The target was a DUF3304 domain-containing protein. Its binding site combined a helical face rich in tyrosine with a neighbouring stretch of strand and loop, and the binder was a nanobody.

Target sequence: MGKKAAKLTTIIFLLCAVSSCSWAPSDEEAVNLVKSYYLYYYEGKEVEARVMIRGKYFKECECYPIEFQITMPGRESFKKVFYFFKNEYGAVDVSEFMPKEKGPF

Starting nanobody: QVQLAETGGGLVQPGGARTLSCAASESIRKMHIMGWYRQAPGKPRELVAEILLNGVPLYGDSLKGRFTISRDNAANTVNLQMNNLAPEDTALYYCNARTFRRGVSVDYWGQGTQVTVSS

Computed backbone of the complex, before any changes:
Amino acid sequence: MGKKAAKLTTIIFLLCAVSSCSWAPSDEEAVNLVKSYYLYYYEGKEVEARVMIRGKYFKECECYPIEFQITMPGRESFKKVFYFFKNEYGAVDVSEFMPKEKGPF
Amino acid sequence: QVQLAETGGGLVQPGGARTLSCAASESIRKMHIMGWYRQAPGKPRELVAEILLNGVPLYGDSLKGRFTISRDNAANTVNLQMNNLAPEDTALYYCNARTFRRGVSVDYWGQGTQVTVSS
């Protein structure tokens, strides 16, 4: 049994111009940030994560949405979008919720 | 409150190496992310390296593969191995711990350790 995520149909460029994508995380970086997020927020749950769809930069949140397929041991895979943003010191971090909108961040 | 203590700074000749160490007053396994930042005079503080809770390192853009971050759970430290140092690496190096307290992201900072690379 899997949870259905809200549909995210943003299927645009996978690649952007160099200057506009200079800080977007690579697939490997994004996957590891999501895996670490689960370890932190879900009490050490280890997951597998695979990038499915990379969204465009959203000016409103100053973030990149990326859709993943998430697999927990013994459970069906599901899809979920995470939001990648730069903090004030230039480090890329991840949130379950769009930054600068209602939600925890 | 998490307290962070940096050690290992000092004067280094170009091409030299240094290992910085950050000791934390709480278990580093309770931190979302730990890392090293640096600030050269007149410049903004920038990411050098961070290590995720799952042990995976992420590096800042300008390091050319010369720096390695690692976590030592037994010593409760996060370490930065710096090799082939150059004058542009001169900066105050800060340890950072990022955690989540009562629904809010909180950053803790050490006081910094100076690394000076001079000819």

All structures and binding outcomes described here were computed, and none was measured. Numbering is sequential along each chain and follows no antibody scheme.

At the start, the binder's His32, Thr99, Phe100 and CDR2 loop met the target helix between Asn32 and Tyr41. Binder Arg98 paired with target Asp93, while framework residues lay against target Tyr89 and Ala91. Each mutant was made from the best design so far, called the parent, and compared with it.

## Mutant 1: R98W

Introduced into the parent, R98W was a large setback for predicted binding. Arg98 in CDR3 had formed a salt bridge with target Asp93, which a bulky, neutral tryptophan could not replace. No reliable complex emerged, and the edit was dropped.

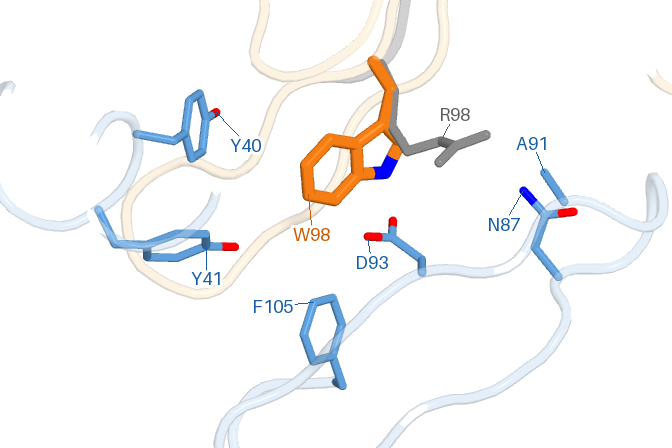
R98W overlaid on the parent's pose near target Asn87, Ala91 and Asp93, with the old side chain gray, the new one orange and target residues blue. Each close-up shows one of several predicted models, with close polar atoms joined by dashes; the text counts only contacts that most of the models share.

## Mutant 2: E50M

With E50M, predicted affinity fell sharply. Glu50 in CDR2 had only grazed target Ala91 and Val92, and the mutant could not be placed with confidence, so the contacts left the loss unexplained.

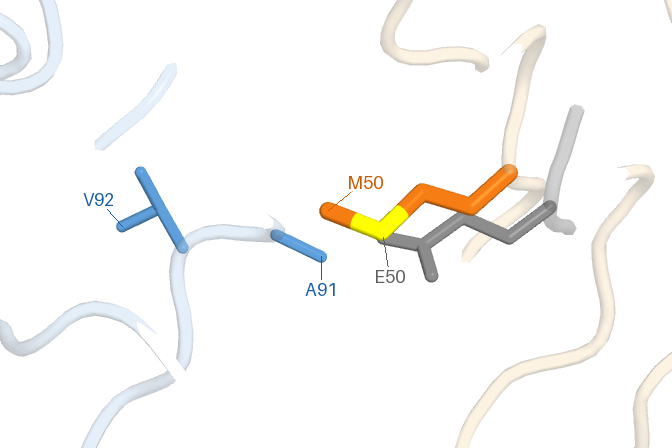
E50M beside target Ala91 and Val92.

## Mutant 3: H32L and L58W

The binder carrying H32L and L58W was predicted to fall far short of the parent. His32 in CDR1 had rested against target Tyr40, and Leu58 in CDR2 had brushed target Glu29 and Leu33. The pose became uncertain. Losing one ring or having to accommodate another could have been responsible.

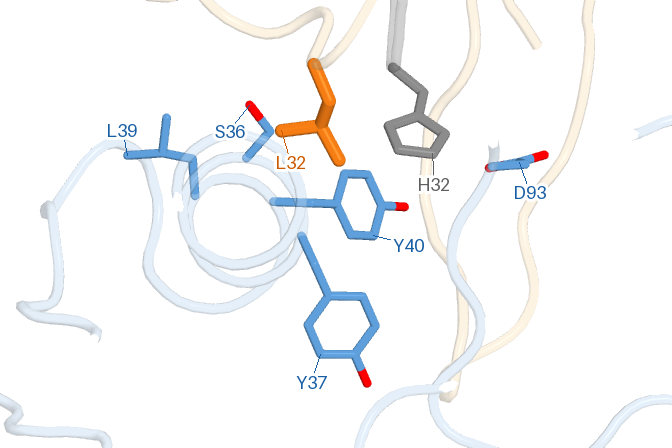
H32L near target Ser36, Tyr37 and Tyr40.

## Mutant 4: H32Q, L53I and S105A

Together, H32Q, L53I and S105A were a severe setback for modelled binding. Binder His32 and Leu53 had both contacted target Tyr40, with Leu53 also meeting target Leu39 and making a backbone hydrogen bond to target Ser36. Binder Ser105 had scarcely reached target Phe105. The mutant had no dependable pose, and no single edit could be blamed.

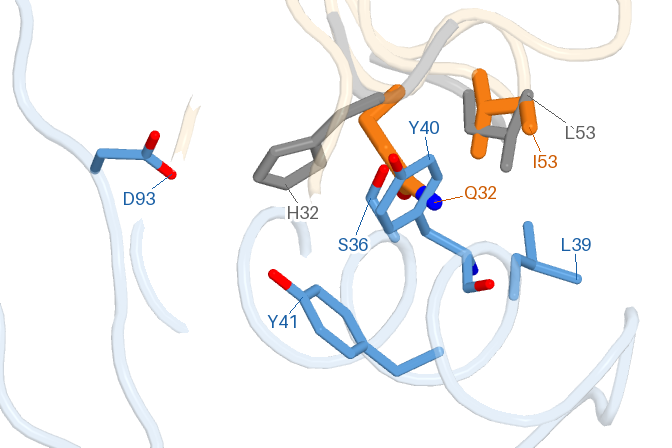
H32Q and L53I overlaid on the parent's pose near target Ser36, Leu39 and Tyr40.

## Mutant 5: L58F, T99V and F100R

Predicted affinity went down with L58F, T99V and F100R, and the binding geometry was unresolved. Binder Leu58 had been peripheral, but Thr99 had hydrogen-bonded to target Tyr40, and Phe100 had lain against target Tyr40 and Tyr41. Removing a hydroxyl or replacing a nonpolar ring with a charge may have unsettled CDR3.

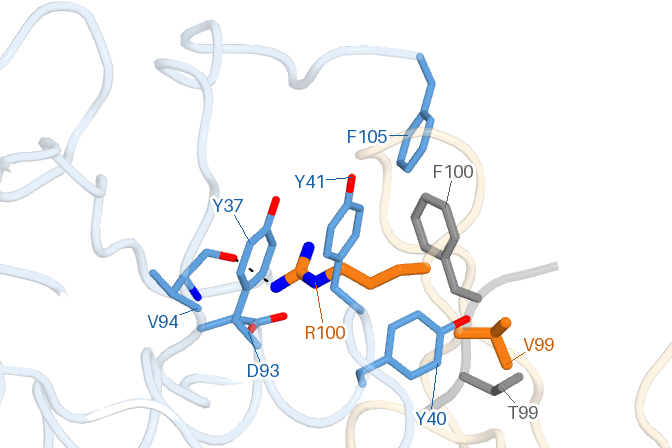
F100R and T99V near target Tyr37, Tyr40 and Tyr41.

## Mutant 6: E50I and V56T

Carrying E50I and V56T, the binder greatly underperformed the parent in predicted binding and found no convincing pose. Threonine added polarity where binder Val56 had leaned on target Asn32. Both replacements of binder Glu50 had now accompanied large losses, hinting at a role beyond its slight contacts, although V56T could have contributed here.

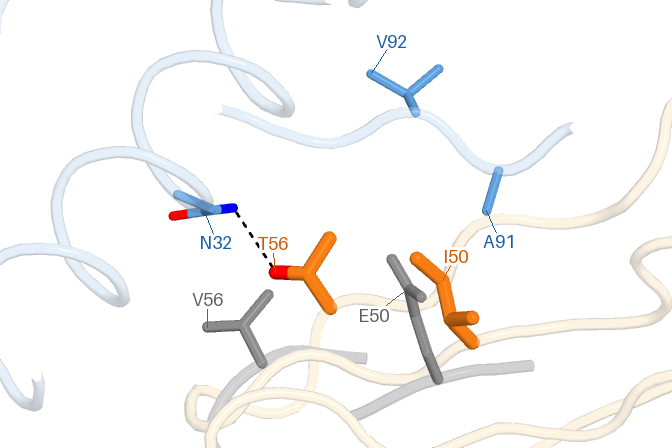
V56T and E50I with target Asn32, Ala91 and Val92.

## Mutant 7: H32L and T99V

Pairing H32L with T99V set predicted binding far back. Both binder residues had engaged target Tyr40, histidine by packing and threonine by a hydrogen bond. Purely aliphatic replacements may have suited that tyrosine poorly, but there was no trustworthy pose to confirm it.

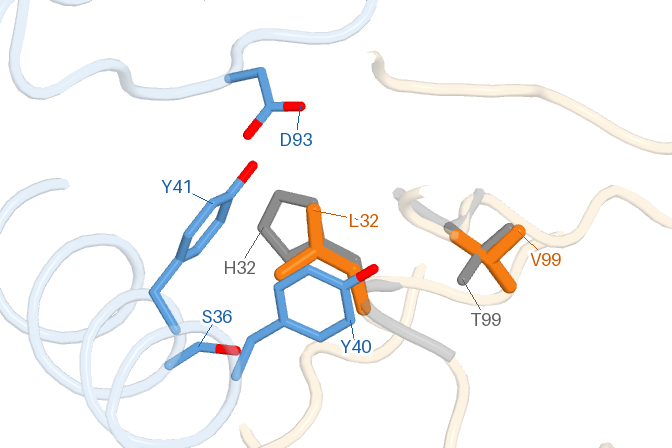
H32L and T99V overlaid on the parent's pose near target Ser36, Tyr40 and Tyr41.

## Mutant 8: T99S

T99S left predicted affinity about level. Serine preserved the hydrogen bond to target Tyr40, suggesting that threonine's methyl group was dispensable. The starting design remained the parent.

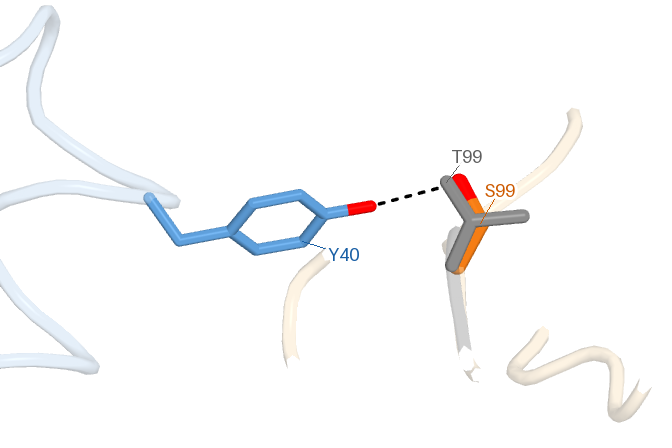
T99S beside target Tyr40.

## Mutant 9: R98Q

The R98Q binder was predicted to bind far less well than the parent and could not be reliably positioned. Glutamine was polar and much smaller than tryptophan, yet it too gave up the salt bridge to target Asp93. The two results pointed to a need for the positive charge.

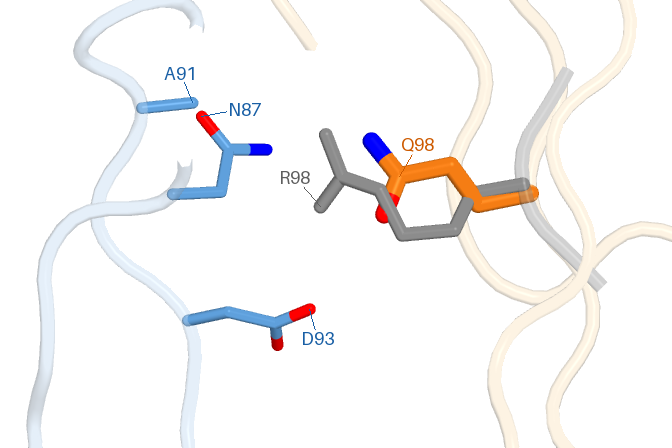
R98Q overlaid on the parent's pose near target Asn87, Ala91 and Asp93.

## Mutant 10: H32F, F100P and R102K

Introduced together, H32F, F100P and R102K improved predicted binding. Where binder His32 had met target Tyr40, Phe32 reached target Ser36, Tyr37, Tyr40 and Val94, spanning helix and strand. Binder Pro100 stayed against target Tyr40 and Tyr41, with its backbone hydrogen bond shifting from the former to the latter, and Lys102 just reached Tyr41. The wider packing of Phe32 was a plausible cause, though it was not isolated. All three edits were carried forward.

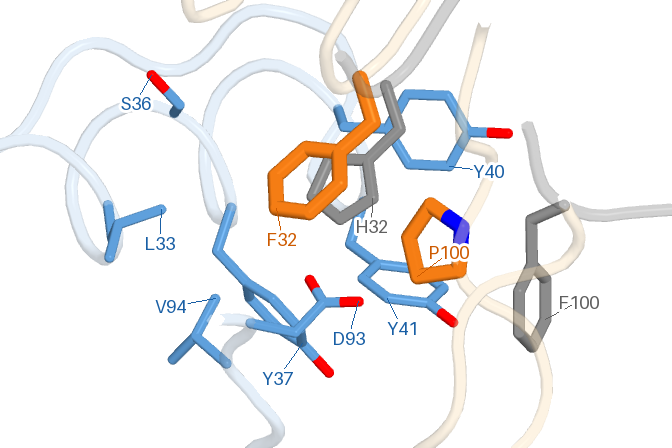
H32F and F100P among target Ser36, Tyr37, Tyr40, Tyr41 and Val94.

## Mutant 11: P100L

With P100L, predicted affinity rose sharply. Leucine contacted target Tyr37 as well as Tyr40 and Tyr41, and restored the backbone hydrogen bond to Tyr40. Elsewhere in CDR3, Gly103 gained a backbone hydrogen bond to target Tyr41 and Arg98 settled against target Asp93, while Thr99 lost its packing against Tyr40. Leucine probably filled the tyrosine cluster better while freeing the backbone from proline's constraint. This mutant became the parent.

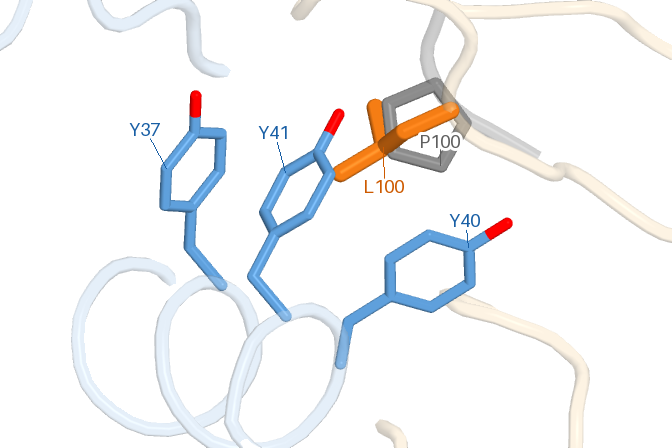
P100L beside target Tyr37, Tyr40 and Tyr41.

## Mutant 12: M31I and K102R

The binder carrying M31I and K102R outperformed the parent in predicted binding. Before and after, binder residue 31 only skimmed target Tyr40, as residue 102 did target Tyr41 and Phe97, so the contacts did not explain the gain. Both edits were kept, returning position 102 to its original arginine.

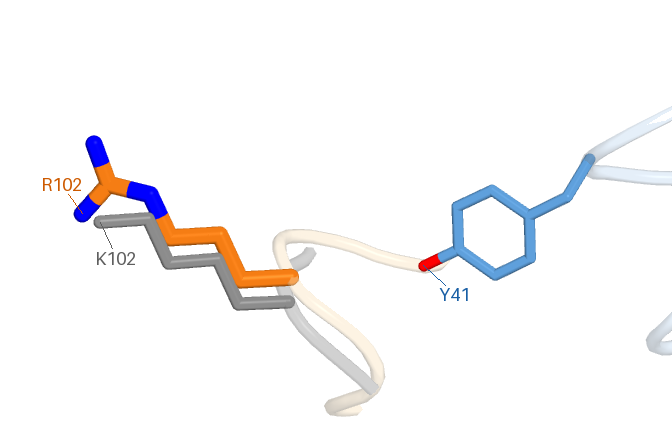
K102R beside target Tyr41.

## Mutant 13: L100R

L100R was a setback for predicted binding. Arginine retained the contacts with target Tyr40 and Tyr41, adding a salt bridge to target Asp93 and a hydrogen bond to the backbone of target Val94, but it lost target Tyr37. The new polar bonds apparently did not repay the lost packing and the cost of taking a charge out of water.

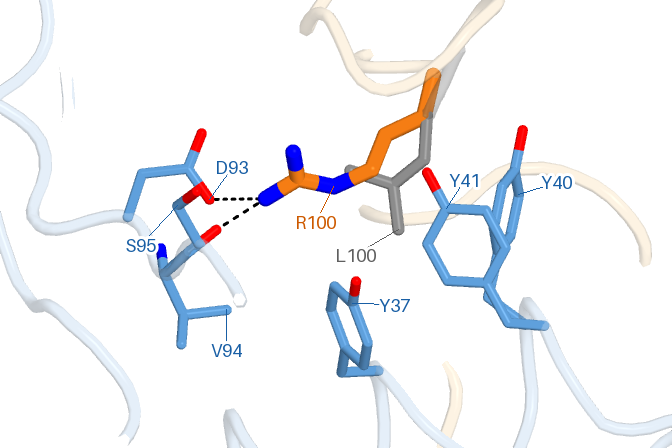
L100R among target Tyr37, Tyr40, Tyr41, Asp93 and Val94.

## Mutant 14: F32V and D107T

Predicted affinity dropped steeply with F32V and D107T, leaving no credible pose. Valine was probably too short to span the target's helix and strand as binder Phe32 had. Binder Asp107 had made only glancing contact with target Tyr89, but its replacement may also have mattered.

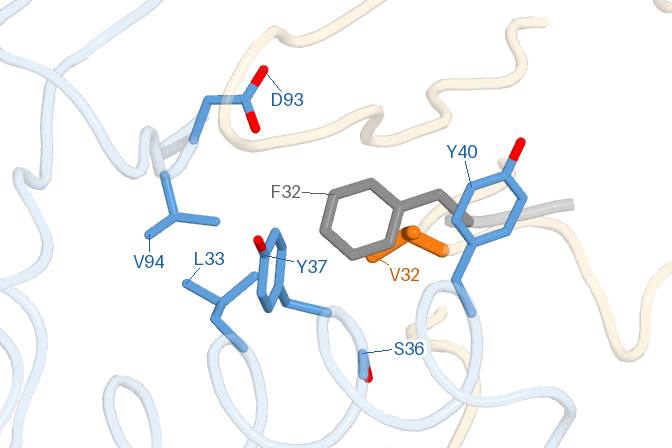
F32V near target Ser36, Tyr37, Tyr40 and Val94.

## Mutant 15: L53Y and L58V

With L53Y and L58V, the binder trailed far behind the parent in modelled binding. Binder Tyr53 kept target Leu39 and Tyr40 and added packing and a backbone hydrogen bond to Ser36, while binder Val58 lost touch with target Glu29. Target Tyr40 gained a backbone hydrogen bond from binder Lys30 but lost the one from Leu100. The larger ring may have shifted the fit at CDR3's expense, though the edits were not separated.

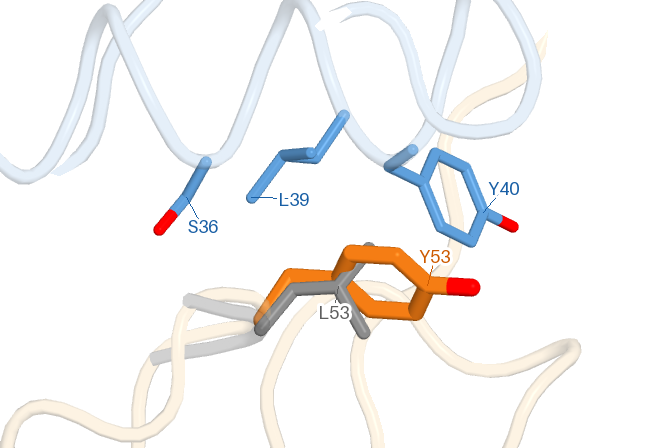
L53Y beside target Ser36, Leu39 and Tyr40.

## Mutant 16: F32L, R102D and G103H

Combined, F32L, R102D and G103H were a major setback for predicted binding. Binder Leu32 held target Ser36 and Tyr40 but no longer reached Tyr37 or Val94. In CDR3, Asp102 made no lasting contact, and His103 lay against target Phe97 without glycine's backbone hydrogen bond to target Tyr41. Any of these losses could have contributed.

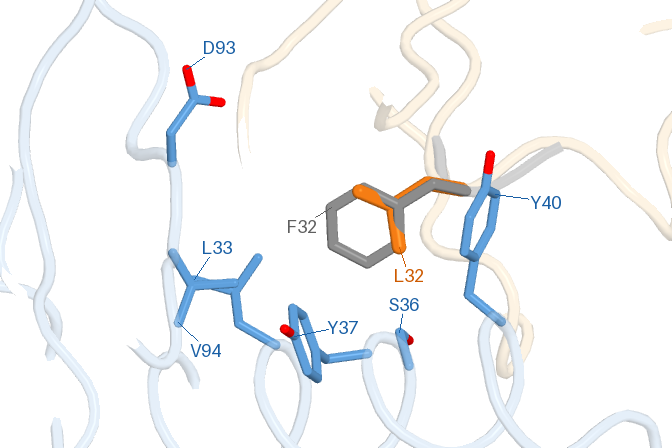
F32L near target Ser36, Tyr37, Tyr40 and Val94.

## Mutant 17: L53D and N54E

L53D and N54E sent computed affinity far down, and the complex was poorly defined. In this parent, Leu53 covered target Leu39 and Tyr40, and Asn54 hydrogen-bonded to target Asn32 and Ser36. Adjacent carboxylates were probably a poor match for that uncharged patch.

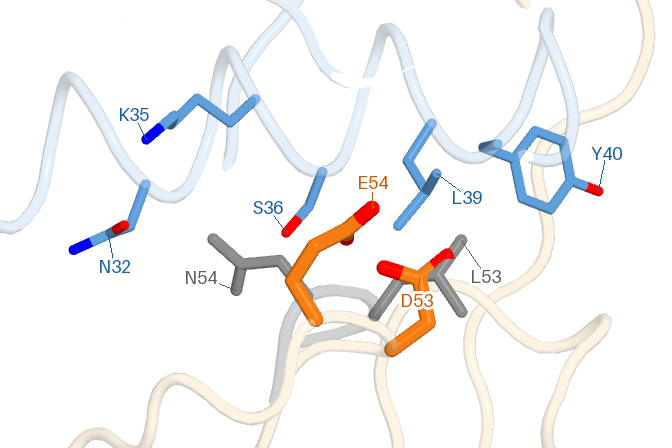
N54E and L53D overlaid on the parent's pose near target Asn32, Ser36, Leu39 and Tyr40.

## Mutant 18: L58T, T99I and R101T

The binder carrying L58T, T99I and R101T underperformed the parent in predicted binding. Binder positions 99 and 101 stayed in marginal contact with target Tyr40 and Tyr41, respectively. Binder Thr58 lost the light contact with target Glu29, while Leu53 gained packing against target Ser36. These small shifts offered no clear explanation.

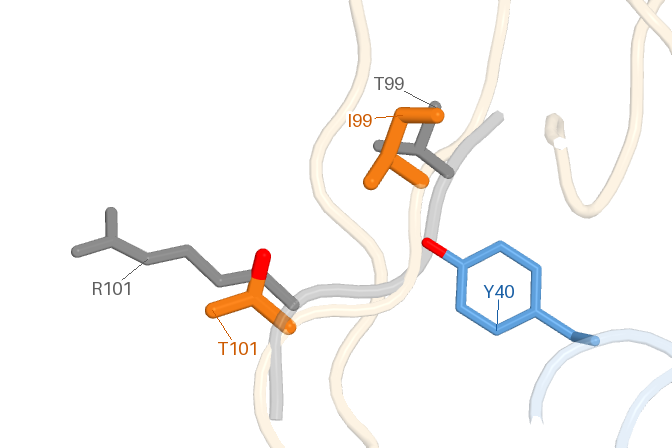
R101T and T99I near target Tyr40.

## Mutant 19: L58A

On its own, L58A set predicted binding back. Binder Leu58 had merely brushed target Glu29, and alanine made no stable contact. Leucine may have helped support CDR2, though the contacts did not establish this.

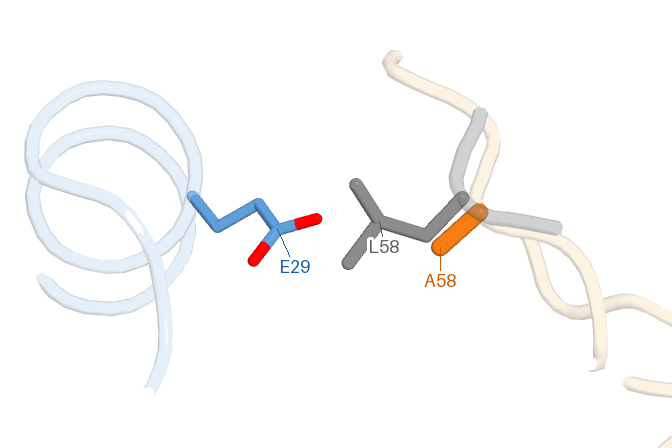
L58A near target Glu29.

## The best design and what the target favored

Mutant 12 was the best design, with far better predicted binding than the start and a confidently modelled interface. Its net edits were M31I, H32F and F100L.

Final nanobody: QVQLAETGGGLVQPGGARTLSCAASESIRKIFIMGWYRQAPGKPRELVAEILLNGVPLYGDSLKGRFTISRDNAANTVNLQMNNLAPEDTALYYCNARTLRRGVSVDYWGQGTQVTVSS

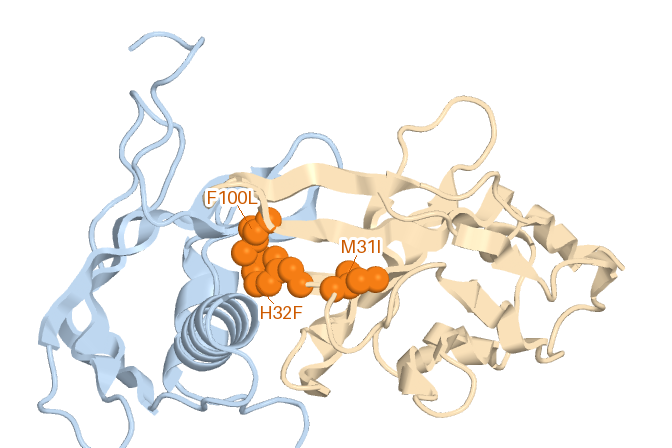
The final complex, with the target pale blue, the binder pale orange and side chains that differ from the start as orange spheres.

The predictions favored nonpolar packing around the target's Tyr37, Tyr40 and Tyr41, supplied by phenylalanine at binder position 32 and leucine at 100, together with a salt bridge from binder Arg98 to target Asp93. In CDR2, the favored design kept hydrophobic Leu52, Leu53 and Val56 along the target helix, with neutral Asn54 providing hydrogen bonds. Binder Gly103 and Ser105 hydrogen-bonded to target Tyr41 and Asp93, respectively, while the unedited framework residues Tyr37, Arg45 and Trp109 surrounded target Tyr89.

The predictions disfavored removing the charge at binder position 98 or adding one at 100. Smaller aliphatic residues at 32 and acids at 53 and 54 also fared poorly, though only tested in combinations. Serine was tolerated at 99 in the starting design, whereas binder Glu50 and Leu58 were best left alone: despite their faint contacts, every mutant that altered either was predicted to bind less well.